A nanobody against AMP nucleosidase from Denitratisoma oestradiolicum

The site on this AMP nucleosidase posed a mixed chemical problem. Its strands and helices were largely hydrophobic, with acidic residues among them, so a binder had to cover greasy side chains without leaving charges or backbone polar groups unpartnered. All structures and changes in binding described here were computed, and none was checked by experiment.

Target, possibly one domain of the enzyme: MNVADAFVCLPGGIGTLDEIFNVLAGARMGLHQKKIALLDIDGFFKSLVCFLGEMVEKGFLKKRYFDELIVEQDVLRLLERIR

Starting nanobody: QVQLVESGGGLVQAGDSLRLSCAASGRTSSNNAYGWFRQALGKEREFVAVIIGSDSNTYYTDSVKGRFTISRDNAKNTVYLQMNSLKPEDTAVYYCARFPGDGVMMLRGPGELLYWGQGTQVTVSS

Residues were numbered sequentially along each chain, not by an antibody scheme. Every swap was in the binder, and each candidate was built on the best design so far, the current lead.

1. N57V changed a CDR2 residue with no steady target contact, and L107I changed a CDR3 leucine that packed against target Val8 and shared a backbone hydrogen bond with Ala6. The candidate came out far ahead of the start in the prediction and became the current lead. Ile107 kept both contacts and added packing against target Ala6 and Ile82, while binder Pro110 gained target Leu79 and Ile82. Isoleucine's branched side chain suits extended backbone and may have seated the loop better, though Val57, still without steady contact, could have helped indirectly.

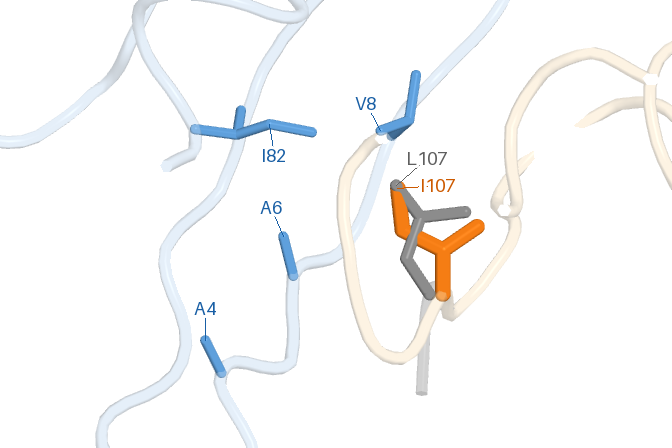
L107I beside target Ala6, Val8 and Ile82, with the old side chain gray, the new one orange and target residues blue. Each close-up shows one of several predicted models, with close polar atoms joined by dashes; some don't hold up in repeat predictions, and the text doesn't count them.

2. Y59N replaced a CDR2 ring lying against target Pro11, Ile41 and Asp42, and R108Y replaced a CDR3 arginine that grazed target Val3, Ala4 and Asp5. In the prediction, this pair fell far behind the current lead. Asn59 missed Pro11, and Tyr108 only brushed Asp5. Binder Lys65 lost its salt bridge to target Asp42, and Pro110 lost its packing. Less hydrophobic cover and less positive charge near the aspartates were both plausible costs.

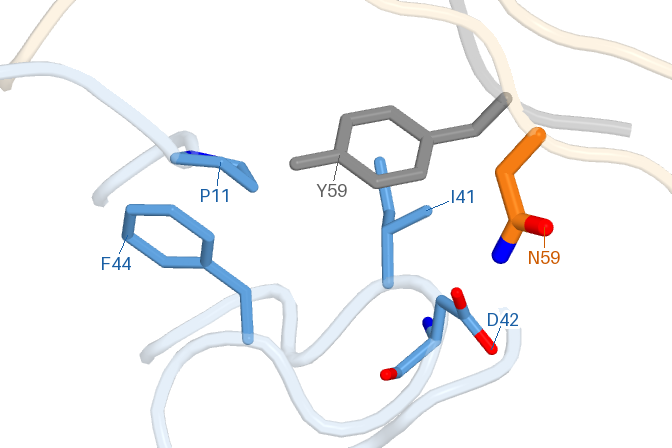
Y59N near target Pro11, Ile41 and Asp42.

3. D102E, I107L, G109N and L114F all lay in CDR3. Asp102 and Gly109 had skimmed target Leu10 and Ala4 respectively, Ile107 had packed against Ala6, Val8 and Ile82, and Leu114 against Val75. The candidate came out far behind in the prediction. Phe114 additionally reached target Leu79, but binder Pro110 lost it, and Leu107 packed only against Val8. Some of the first candidate's packing was thus undone, perhaps explaining the drop.

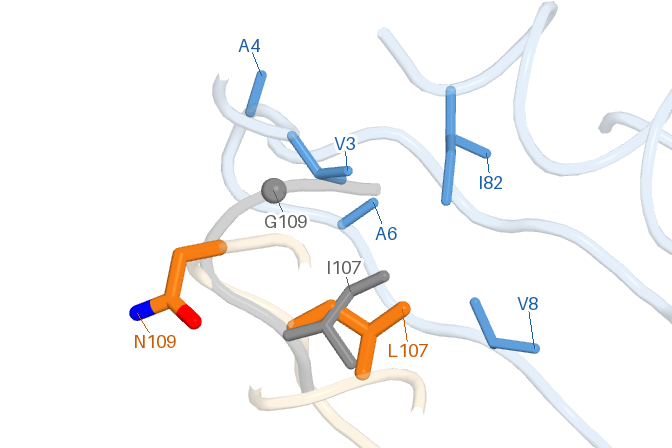
I107L and G109N with target Val3, Ala4, Ala6, Val8 and Ile82.

4. F99M removed a CDR3 ring resting on target Leu10, Leu39 and Val75, while G103D altered a glycine whose backbone hydrogen-bonded to Leu10. The prediction put the candidate far behind, with no reliable binding geometry. Flexible methionine may have filled the hydrophobic patch poorly, or the loop may have needed glycine's freedom to bend.

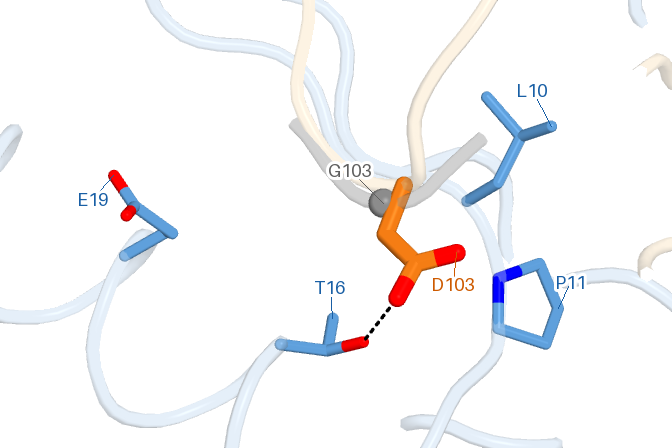
G103D near target Leu10, Thr16 and Glu19.

5. A33V, in CDR1, was combined with F99Y, P110E and L113V. Ala33 had grazed target Leu10, Phe99 had covered Leu10, Leu39 and Val75, Pro110 had met Leu79 and Ile82, and Leu113 had bridged Val8 and Leu79. This set also came out far behind in the prediction, and its placement was uncertain. A hydroxyl, a charge and a shorter side chain at three hydrophobic contacts could each have hurt.

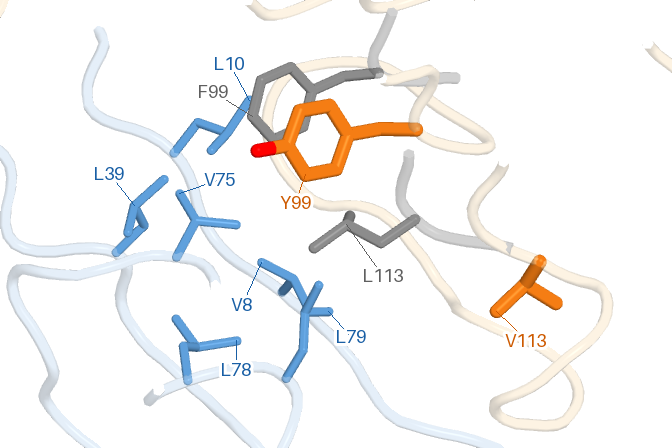
F99Y and L113V with target Val8, Leu10, Leu39, Val75 and Leu79.

6. F99Y was paired with I107L, changing the ring on target Leu10, Leu39 and Val75 and the isoleucine on Ala6, Val8 and Ile82. The current lead stayed far ahead in the prediction. Tyr99 kept only Leu10, suggesting that its hydroxyl fitted the greasy patch badly. Leu107 added a backbone bond to target Asp5 but packed only against Ile82, and binder Pro110 lost its packing.

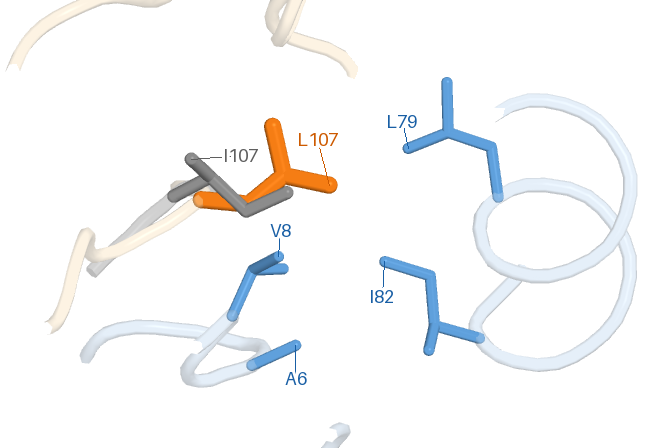
I107L with target Ala6, Val8, Leu79 and Ile82.

7. D102N neutralized the aspartate that skimmed target Leu10, and I107L again changed the residue on Ala6, Val8 and Ile82. The candidate came out behind in the prediction. Asn102 remained peripheral, Leu107 packed against Val8 alone, and binder Pro110 lost target Leu79 and Ile82. The recurring loss suggested that side-chain shape at position 107 helped position Pro110, although leucine was never tested alone.

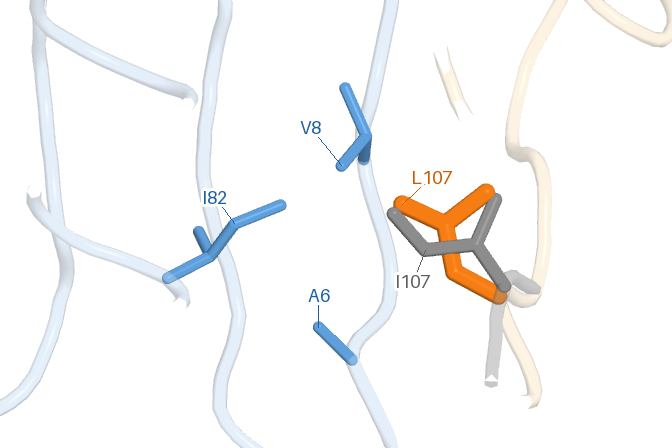
I107L beside target Ala6, Val8 and Ile82.

8. G103R enlarged the glycine bonded to target Leu10, and P110Y replaced the proline on Leu79 and Ile82. Together they landed far behind in the prediction. Arg103 kept the backbone bond, hydrogen-bonded to target Pro11 and packed against Gly12 and Thr16. However, Tyr110 made no steady contact, and binder Val104 lost target Phe7 and Ile20. The additions apparently did not repay the lost hydrophobic packing.

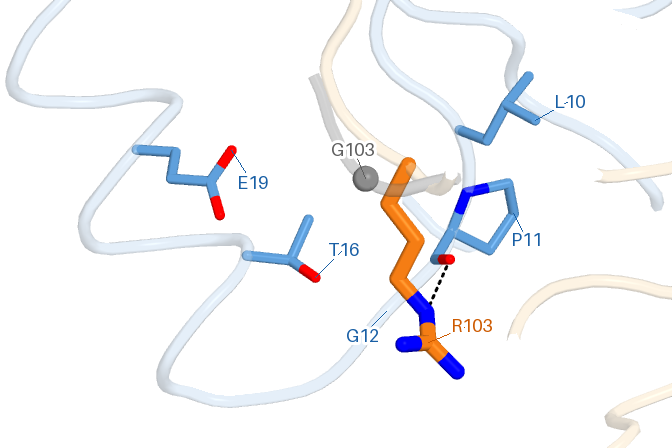
G103R with target Leu10, Pro11, Gly12 and Thr16.

9. I52R and Y59G changed two CDR2 residues that shared target Pro11, with Tyr59 also covering Ile41 and Asp42. The prediction placed this candidate behind the current lead. Arg52 still packed against Pro11 and hydrogen-bonded to its backbone and to target Thr16, but Gly59 scarcely reached Ile41. Exposed hydrogen bonds compete with water and may have been a poor trade for the ring.

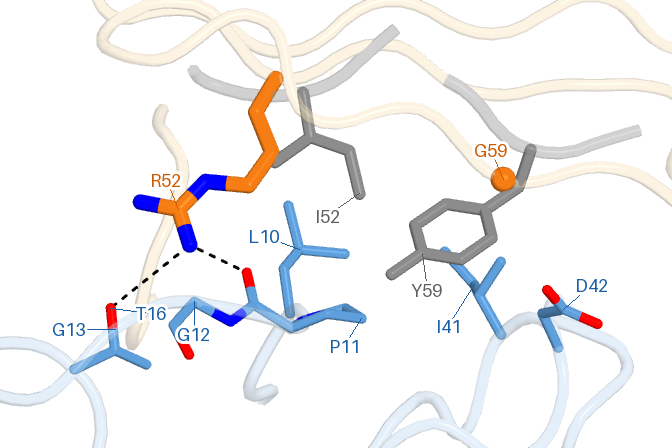
I52R and Y59G near target Pro11, Thr16, Ile41 and Asp42.

10. Y59H, G103S, P110F and L114Y altered the binder's contacts with, respectively, target Pro11, Ile41 and Asp42; the Leu10 backbone; Leu79 and Ile82; and Val75. The candidate came out far behind in the prediction. No trustworthy complex emerged, so contacts could not show which swap mattered.

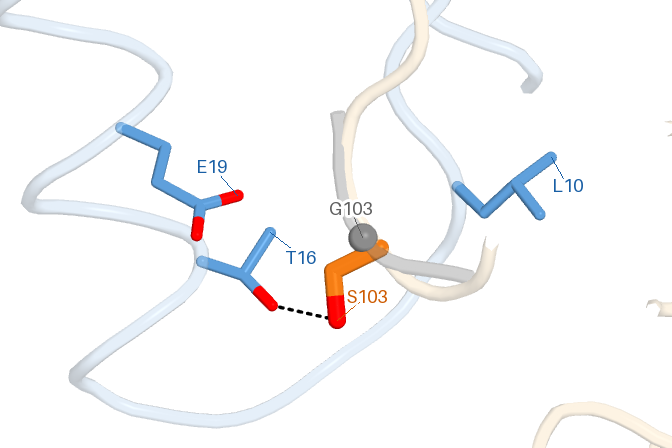
G103S near target Leu10, Thr16 and Glu19.

11. M105I changed a CDR3 methionine that packed against target Val8 and Leu10 and bonded to the Val8 backbone. M106P changed its neighbor, which touched target Phe7 and Lys34. The pair came out ahead in the prediction, and both were carried forward. Ile105 kept the backbone bond and Leu10, while Pro106 kept only Phe7. Since contacts were lost, the gain may have come from stiffer residues holding the loop in its bound shape.

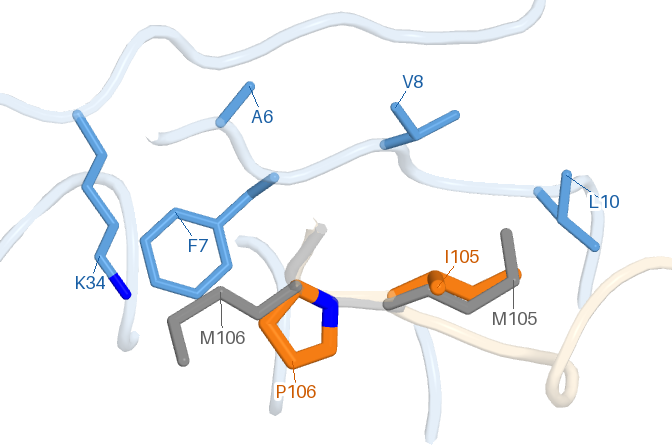
M105I and M106P with target Phe7, Val8, Leu10 and Lys34.

12. T58A in CDR2 joined P100A, G109S and E112D in CDR3. Of the old residues, Gly109 grazed target Ala4 and the rest had no steady contact. The prediction put the candidate ahead, making it the current lead with all four swaps. Ser109 still only grazed Ala4 and the others stayed out of steady contact, so the interface did not explain the gain.

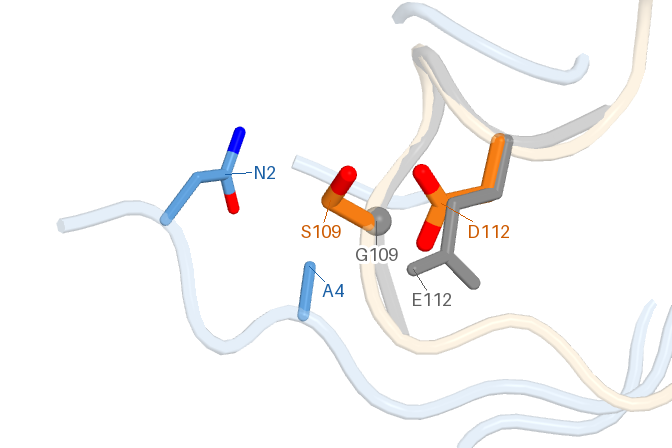
G109S and E112D with target Asn2 and Ala4.

13. R108Y changed the arginine skimming target Val3, Ala4 and Asp5, and L113V shortened the leucine between Val8 and Leu79. This candidate came out far behind in the prediction, without a dependable pose. Valine may have been too short to span strand and helix, or the arginine may have mattered more than its light contacts implied.

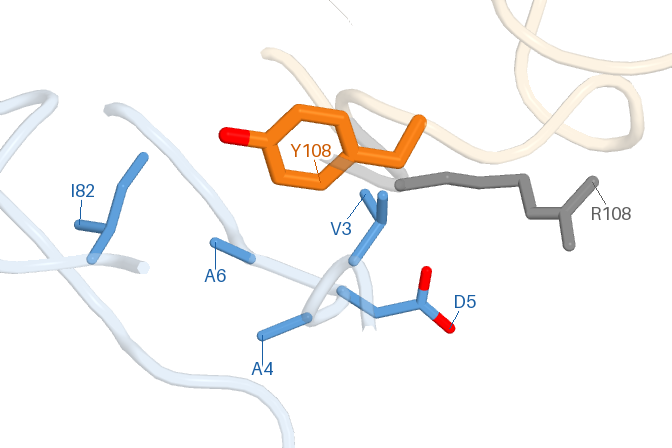
R108Y near target Val3, Ala4 and Asp5.

14. V104Y replaced a CDR3 valine nestled among target Phe7, Cys9, Glu19 and Ile20, its backbone bonded to Glu19. S109E changed the serine grazing Ala4. In the prediction, the result trailed far behind. Tyr104 packed only against Phe7 and Glu19 and lost the hydrogen bond, while Glu109 had no steady contact. The ring was probably too bulky, and a new acid near target Asp5 may have added to the cost.

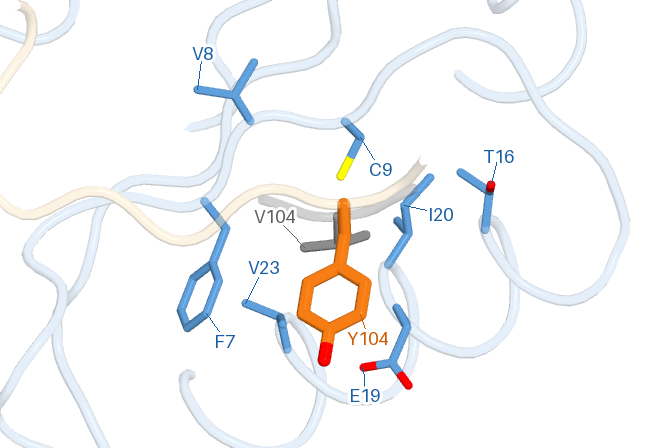
V104Y among target Phe7, Cys9, Glu19 and Ile20.

15. I107N changed the isoleucine, by then packed against target Ala6 and Val8, and R108Y again replaced the arginine near Val3, Ala4 and Asp5. The candidate came out far behind in the prediction. Asn107 kept its backbone bond but lost Val8, Tyr108 merely brushed target Asn2, and binder Pro110 lost target Leu79. A polar amide likely made poor cover for this hydrophobic strand.

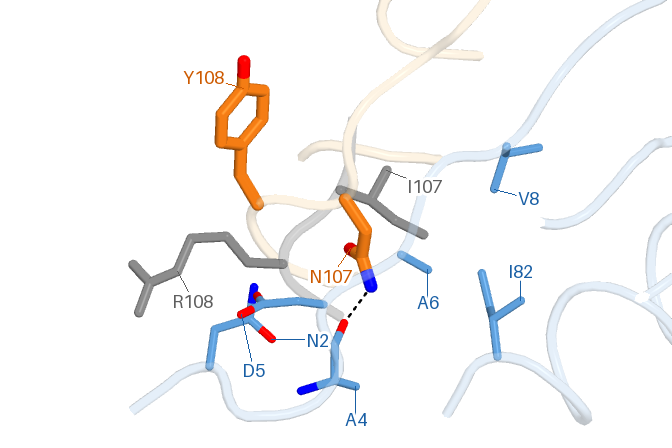
I107N and R108Y with target Asn2, Asp5, Ala6 and Val8.

16. I52Y, G103D, P106G and R108Y changed residues touching, respectively, target Pro11, the Leu10 backbone, Phe7 and, lightly, Val3 through Asp5. The prediction left the candidate far behind and could not place it confidently. Exchanging proline for glycine may have loosened the loop, but no single cause could be separated.

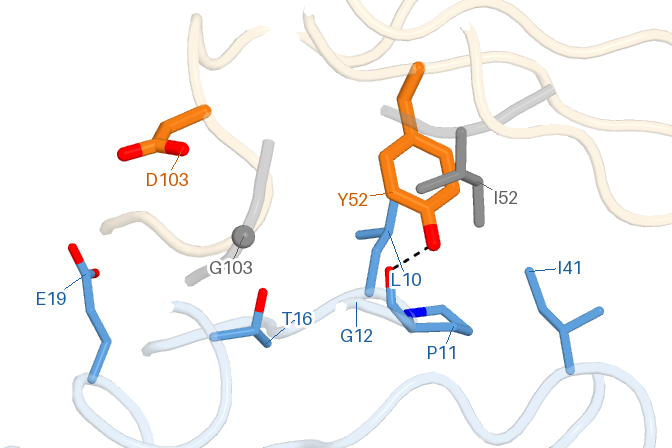
I52Y and G103D near target Leu10, Pro11, Thr16 and Glu19.

17. G103I and V104F enlarged the glycine bonded to target Leu10 and the valine among Phe7, Cys9, Glu19 and Ile20. They came out far behind in the prediction. Ile103 added packing against target Leu10, Gly12 and Thr16, and Phe104 additionally reached Val23. Yet the backbone bond to Glu19 vanished, as it had with tyrosine, and binder Ile105 lost its packing on target Leu10. The extra bulk probably distorted the loop.

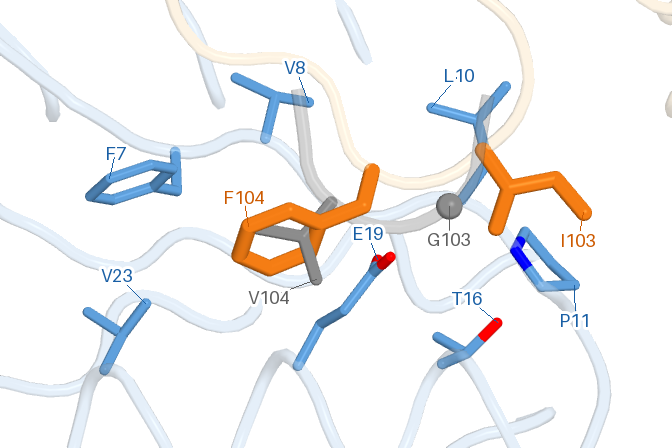
G103I and V104F with target Phe7, Leu10, Thr16, Glu19 and Val23.

18. S109P and P110L moved the proline back one position. Ser109 had grazed target Ala4, and Pro110 by then rested on Ala4, Leu79 and Arg83. The candidate came out behind in the prediction. Pro109 packed against target Asp5, but Leu110 had no steady contact and binder Ile107 lost target Val8, suggesting that the proline's exact position shaped the loop.

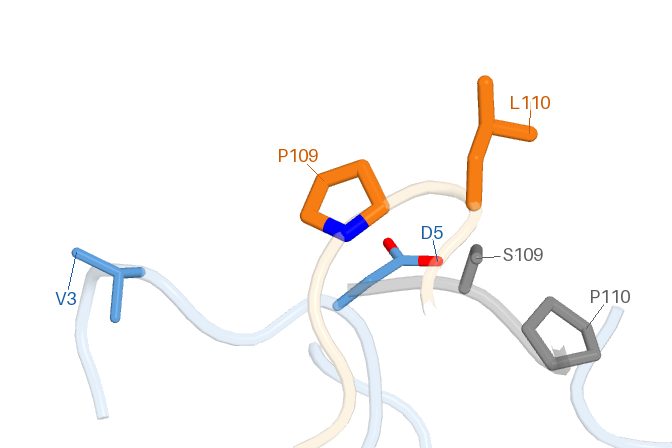
S109P and P110L near target Val3 and Asp5, with the old binder overlaid on the new pose.

Candidate 12 was the best overall, far ahead of the start in the prediction and with a confidently modelled interface. It carried N57V, T58A, P100A, M105I, M106P, L107I, G109S and E112D.

Final nanobody: QVQLVESGGGLVQAGDSLRLSCAASGRTSSNNAYGWFRQALGKEREFVAVIIGSDSVAYYTDSVKGRFTISRDNAKNTVYLQMNSLKPEDTAVYYCARFAGDGVIPIRSPGDLLYWGQGTQVTVSS

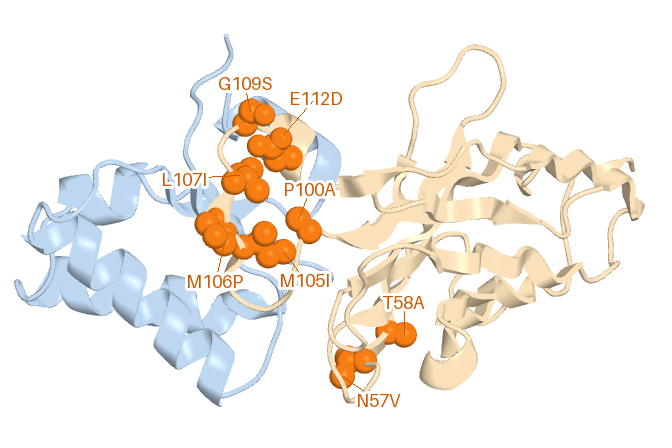
The final complex, with the target pale blue, the binder pale orange and side chains that differ from the start as orange spheres.

The predictions favored a CDR3 that paired its backbone with target Ala6, Val8 and Leu10 through binder positions 107, 105 and 103. Along that stretch they favored glycine at 103, a compact valine at 104 that preserved the bond to target Glu19, and a conformationally restricted Ile105, Pro106 and Ile107. Binder Phe99, Pro110 and Leu113 supplied hydrophobic cover toward target Val75 and Leu79, supported by framework Phe37, Arg45 and Trp116 around Leu76. On the other flank, the favored design kept binder Ile52 and Tyr59 on target Pro11, and binder Lys65 paired with target Asp42.

The predictions argued against any of the side chains tried at 103, rings at 104, leucine or asparagine at 107, tyrosine at 108, valine at 113, and replacing Tyr59, Phe99 or Pro110. Every swap came in combination, so these preferences remained inferences. Added contacts did not rescue candidates that gave up existing packing or backbone bonds.